An aspartate sits on an exposed helix of the target, with a glutamate one turn before it and leucines and an alanine just after. The target is a DUF3240 domain-containing protein from Zeimonas, possibly a single domain of it, and the binder is an antibody Fv. All structures and binding effects here are predictions, and they may be mistaken.

Target: MTQGRTDIVLTLVAPAALEEPLVDLLLAMPELAGGFTSSPADGHGTRVPLVGADENVRGRGKRVRIEIALASAALSTLLDAIRQAMPAAPIHFWTMPILDFGSLQ

Starting binder: VH: QVQLVQSGAEVKKPGASVKVSCKASGYTFTSDLISWVRQAPGQGLEWMGWIIRGIGFTSYNQKLQGRVTMTTDTSTSTAYMELRSLRSDDTAVYYCAREPYRDDREVVYWGQGTLVTVSS VL: DIVMTQSPDSLAVSLGERATINCKSSQSHSSDYDLVIYVTWYQQKPGQPPKLLIYWTSNRASGVPDRFSGSGSGTDFTLTISSLQAEDVAVYYCQSKVGLTRTFGQGTKLEIK

Numbering runs sequentially along each chain. Binder residues are marked heavy or light. At the start, the heavy loops meet the helix around target D24, while the light loops reach the target's P30–L32 loop and N-terminus. Each step is compared with the baseline, the best design so far, and its swaps are kept only if they improve on it.

## Step 1: heavy I52T

The binder with heavy I52T is predicted to underperform the baseline. In CDR-H2, the isoleucine rests against target P21, D24 and L25; with threonine, the complex cannot be placed reliably. A smaller, polar side chain probably covers this largely nonpolar patch poorly.

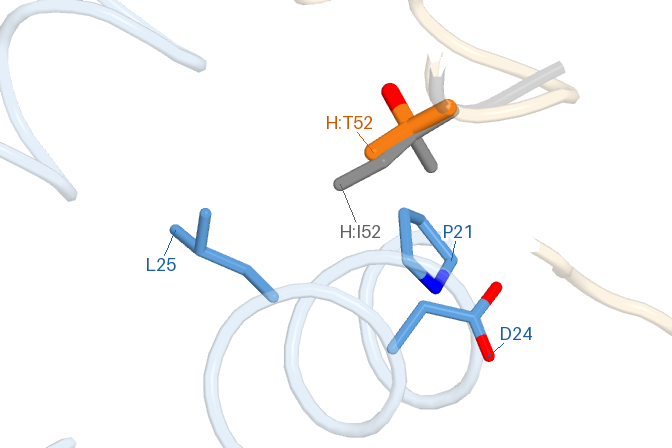
Heavy I52T overlaid on the earlier pose by target P21, D24 and L25, with the old side chain gray, the new one orange and target residues blue. In every panel, a dashed line is a polar contact in that particular model; some don't hold up in repeat predictions, and the text doesn't count them.

## Step 2: light D34E

Light D34E is expected to make no difference to binding. The CDR-L1 aspartate touches target T2, whereas the longer glutamate finds no lasting partner, so that contact seems dispensable.

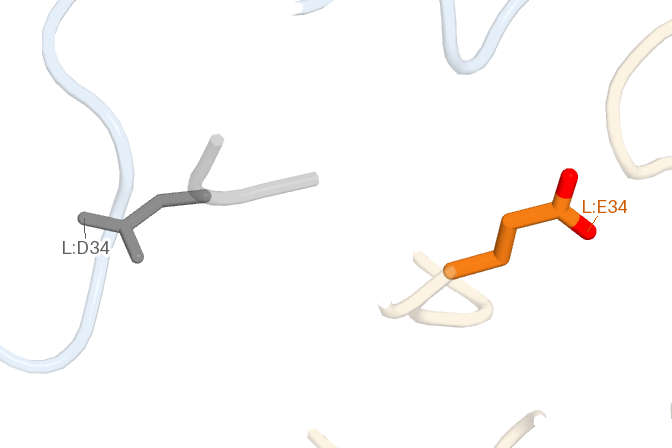
Light D34E, with the old binder overlaid on the new pose and no target residue near enough to draw.

## Step 3: light D34Y and G99P

Given light D34Y and G99P, the binder is expected to bind less readily. Before, light D34 touches target T2 and light G99, in CDR-L3, makes a backbone hydrogen bond to target E31; afterwards no dependable pose emerges. Proline might distort its loop, or tyrosine might be too bulky, and the effects cannot be separated.

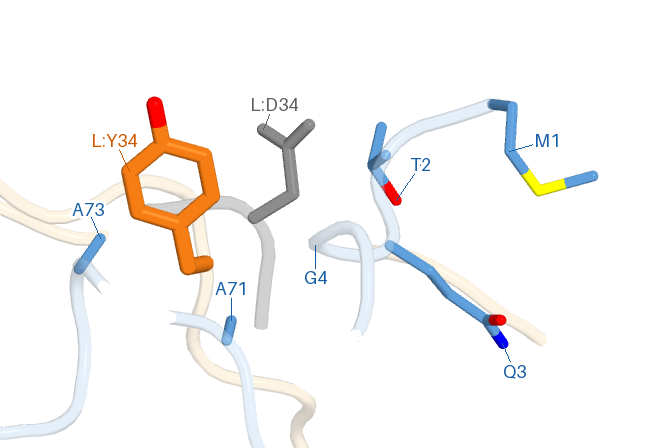
Light D34Y overlaid on the earlier pose, near target M1 to G4, A71 and A73.

## Step 4: heavy Y101L

For heavy Y101L, the predicted outcome is a gain. The CDR-H3 tyrosine meets only target D24, while leucine also reaches L27 and A28, plausibly fitting the helix's nonpolar face better. The binder repositions: light L100 picks up target A81, heavy T30 and S31 let go of target E20, and heavy D32 loses its backbone bond to target D24. This becomes the baseline.

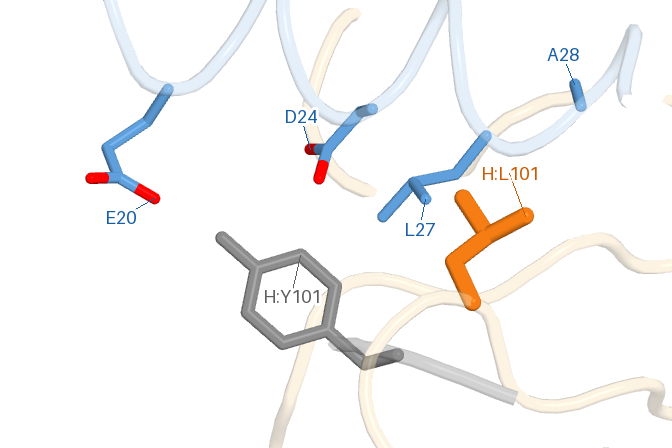
Heavy Y101L beside target E20, D24, L27 and A28.

## Step 5: heavy R105L

The heavy R105L variant is modelled as an equivalent binder. Neither side chain engages the target from this CDR-H3 position. Light G99 loses its backbone bond to target E31, at no apparent cost.

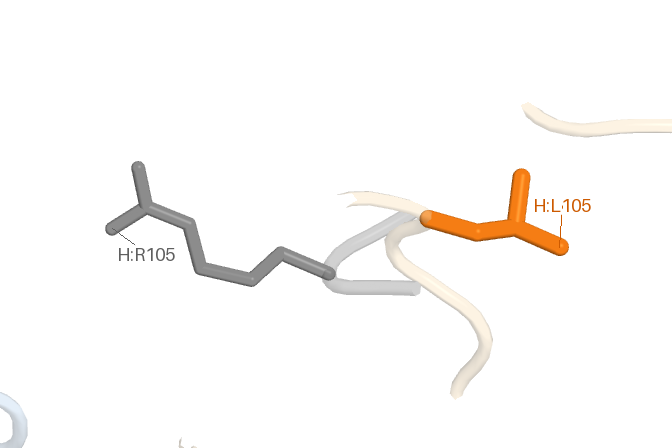
Heavy R105L, with the old binder overlaid on the new pose and no target residue in range.

## Step 6: heavy R102H and light D32L

With heavy R102H and light D32L, the complex is expected to be less stable. The CDR-H3 arginine forms salt bridges with target E20 and D24, bonds to the E20 backbone and leans on V23. Histidine, shorter and mostly neutral, manages a hydrogen bond to D24 and contact with L27. The CDR-L1 swap goes from no contact to grazing target A73, so the missing salt bridges are the likelier cause, though not an isolated one.

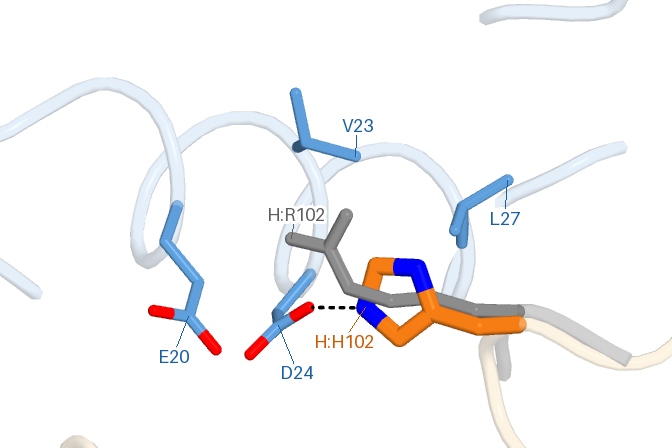
Heavy R102H with target E20, V23, D24 and L27.

## Step 7: heavy F57R and light D32N

The binder with heavy F57R and light D32N is predicted to fall far below the baseline. The CDR-H2 phenylalanine lies across target L25, Q84 and A85, spanning two helices, while light D32 holds nothing. The variant has no trustworthy pose. Putting charge on that mostly nonpolar surface is the main suspect, although the swaps come together.

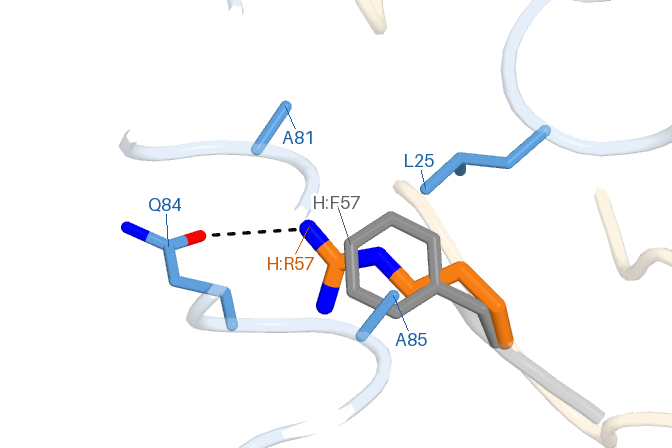
Heavy F57R near target L25, A81, Q84 and A85.

## Step 8: light V98G and G99W

Light V98G with G99W is predicted to leave binding unchanged. In CDR-L3, position 98 trades a glancing contact with target E31 for one with P30. Tryptophan replaces the glycine's backbone bond with its own hydrogen bond to E31 and spreads over target M29, E31, L32, A74, T77 and L78. The binder moves, bringing heavy F57 to target A81 and light K97 to target P30. The contacts do not explain why this larger footprint earns nothing.

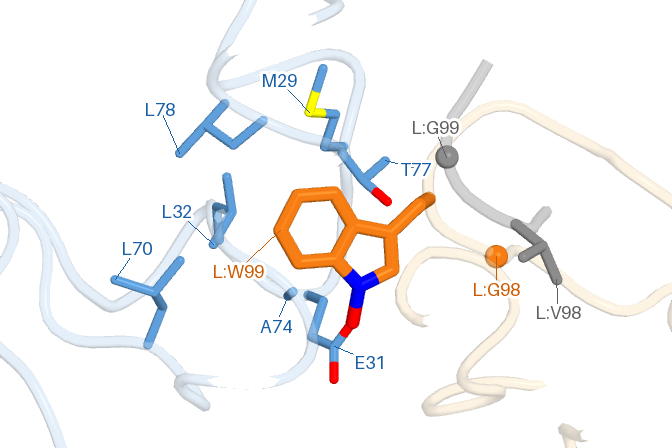
Light G99W and V98G among target M29, E31, L32, L70, A74, T77 and L78.

## Step 9: light Y33N and D34E

Carrying light Y33N and D34E, the binder is expected to bind as before. Position 33 is now clear of the target with either residue, and position 34 merely brushes target G4 instead of Q3. This part of CDR-L1 appears loosely engaged.

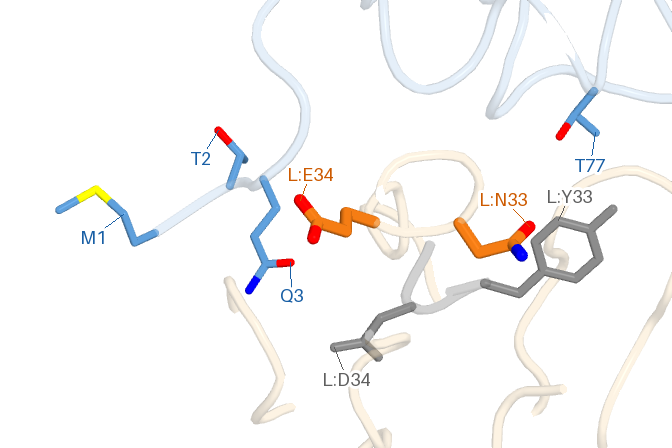
Light D34E and Y33N near target M1, T2, Q3 and T77.

## Step 10: light D32S

For light D32S, the computed outcome is a wash. The aspartate has no regular partner, and serine only skims target G4 and R5 as the binder resettles. The charge here seems unimportant.

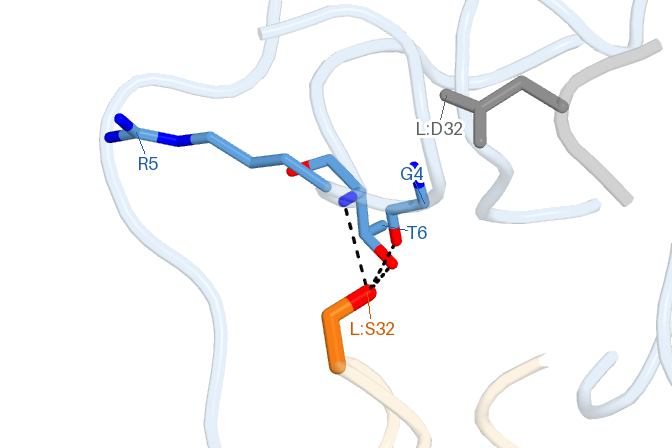
Light D32S by target G4, R5 and T6, with the old binder overlaid on the new pose.

## Step 11: heavy E99R and light K97L

The variant with heavy E99R and light K97L is modelled as an improved binder. In CDR-H3, a glutamate with no target partner becomes an arginine bonded to the backbone of target L27 and A28, where a helix's end typically leaves carbonyls available. In CDR-L3, leucine sits against target E31, which lysine hardly reaches. Heavy I52 loses target D24 and light L100 loses target M29. Either swap could be responsible, and both enter the baseline.

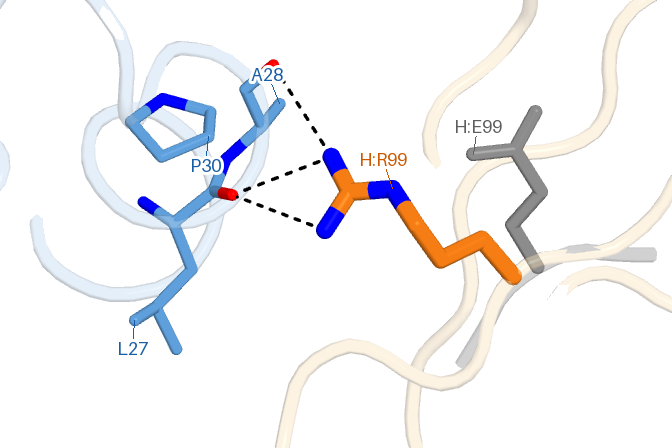
Heavy E99R with target L27, A28 and P30.

## Step 12: heavy S31R and light V98N

With heavy S31R and light V98N, the complex is predicted to be as stable as before. In CDR-H1, serine's hydrogen bond to target D24 becomes a salt bridge, with added contact to E20. The asparagine makes a backbone bond to target E31, which valine only grazes. Heavy R102 already pairs with E20 and D24, so another arginine may be redundant.

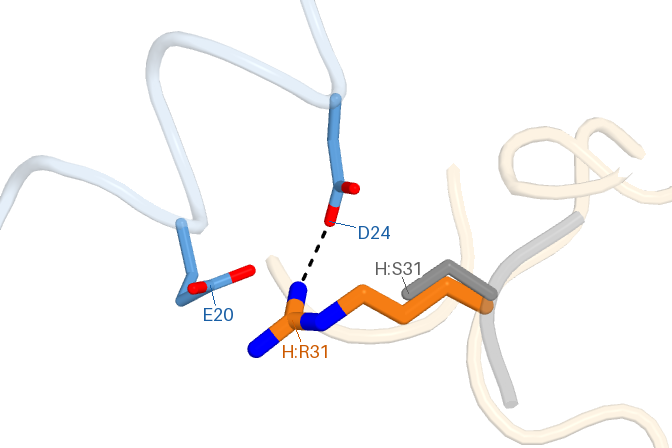
Heavy S31R beside target E20 and D24.

## Step 13: light Y33K

The binder with light Y33K is predicted to match the baseline. Tyrosine skims target A73, S76 and T77, and lysine skims only A73. Such faint contacts presumably offer little to lose.

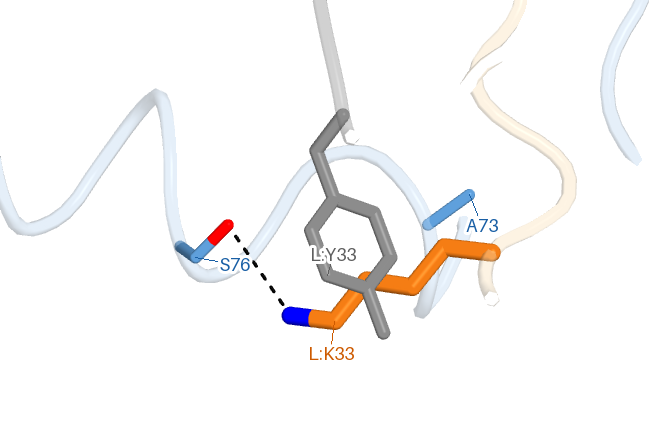
Light Y33K near target A73 and S76, with the old binder overlaid on the new pose.

## Step 14: light Y38L and T57D

Light Y38L with T57D is predicted to improve binding. The CDR-L1 tyrosine contacts target E31, and leucine adds P30; position 57, in CDR-L2, stays off the target. Light D34 gains a backbone-to-backbone bond with target G4, and light L35 settles against target A73 and A74. The smaller leucine may let CDR-L1 sit closer, but neither swap is tested alone. Both join the baseline.

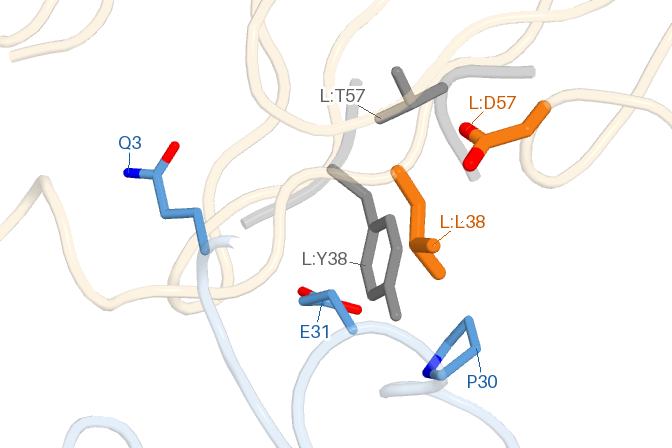
Light Y38L and T57D with target Q3, P30 and E31.

## Step 15: light V98S

Given light V98S, the binder is expected to bind just as readily. Serine, like valine, only grazes target E31. Light D34 and V36 lose target G4 and light L35 loses target A73, suggesting these contacts are not essential.

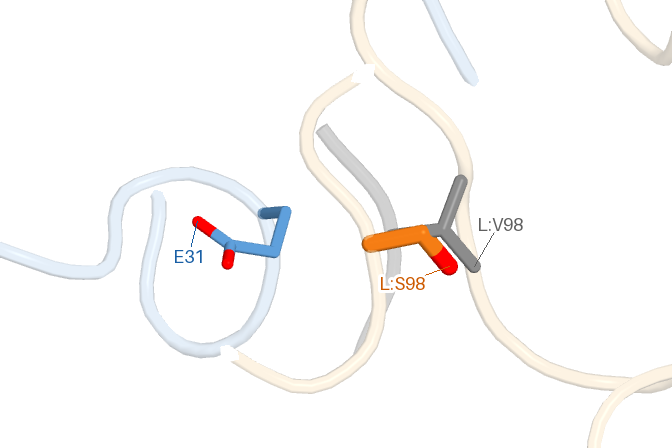
Light V98S next to target E31.

## Step 16: heavy F57Y and light L35W

For heavy F57Y with light L35W, the prediction is a wash. Tyrosine keeps the phenylalanine's contacts with target L25, A81, Q84 and A85 and adds M29, consistent with a site that suits an aromatic ring. In CDR-L1, tryptophan retains target A74 and exchanges A73 for T77.

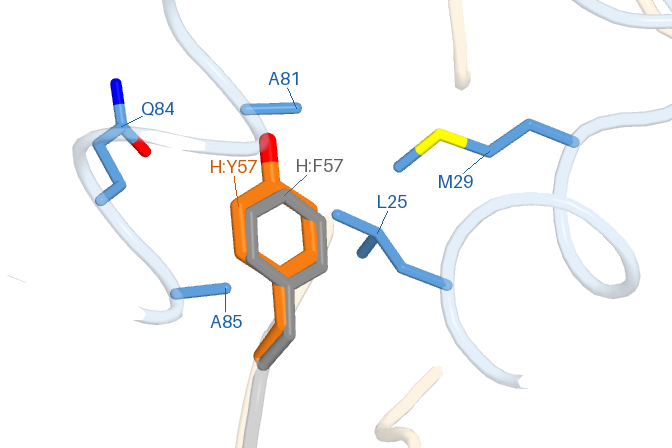
Heavy F57Y against target L25, M29, A81, Q84 and A85.

## Step 17: light D34E and V98A

The variant with light D34E and V98A is computed to be an equivalent binder. Glutamate preserves the bond to target G4, as befits a main-chain interaction, and alanine brushes target E31 as valine does. Light L35 slips off target A73.

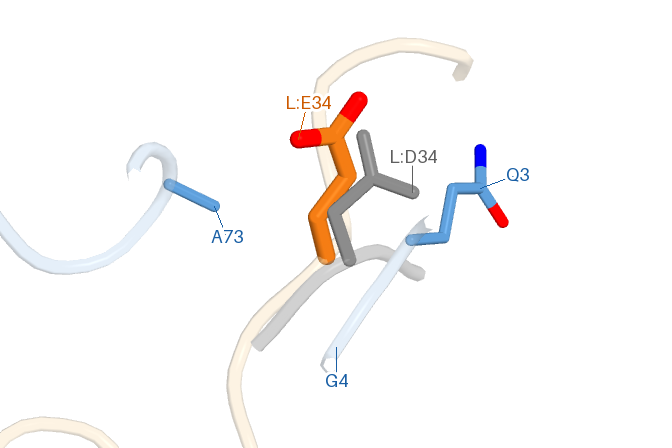
Light D34E near target Q3, G4 and A73.

## Step 18: light W56F and V98F

With light W56F and V98F, predicted stability is unchanged. In CDR-L2, either ring lies against target P30, so the smaller one appears sufficient. Position 98 still only skirts target E31.

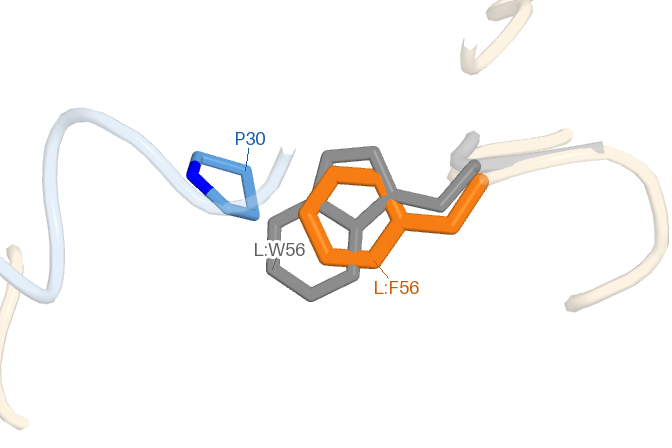
Light W56F against target P30.

## What the predictions favor

The best design comes from step 14 and carries heavy E99R and Y101L with light Y38L, T57D and K97L. It is predicted to bind far better than the start, with a confidently modelled interface.

Final binder: VH: QVQLVQSGAEVKKPGASVKVSCKASGYTFTSDLISWVRQAPGQGLEWMGWIIRGIGFTSYNQKLQGRVTMTTDTSTSTAYMELRSLRSDDTAVYYCARRPLRDDREVVYWGQGTLVTVSS VL: DIVMTQSPDSLAVSLGERATINCKSSQSHSSDYDLVILVTWYQQKPGQPPKLLIYWDSNRASGVPDRFSGSGSGTDFTLTISSLQAEDVAVYYCQSLVGLTRTFGQGTKLEIK

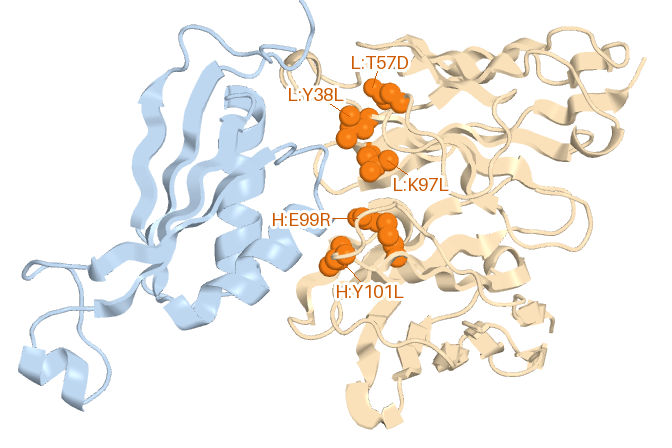
The final complex, with the target pale blue, the binder pale orange and side chains changed from the start as orange spheres.

The predictions favor nonpolar cover along the target's D24 helix: isoleucine at heavy 52 over target L25 and A28, an aromatic ring at heavy 57 between target L25 and A85, and leucine at heavy 101 against target D24, L27 and A28. Arginine suits heavy 102, facing target E20 and D24, and heavy 99, facing the target L27 backbone. Around target P30 and E31, the favored design has leucines at light 38 and 97, a ring at light 56 and a salt bridge from light R102. Of these choices, only the heavy 101 leucine shows a predicted gain on its own.

The predictions argue against threonine at heavy 52, and suggest caution with arginine at heavy 57, histidine at heavy 102, and proline at light 99 or tyrosine at light 34, each seen only in a losing pair. Light 33 and 98 tolerate varied side chains without predicted benefit, and extra contacts alone do not ensure a gain.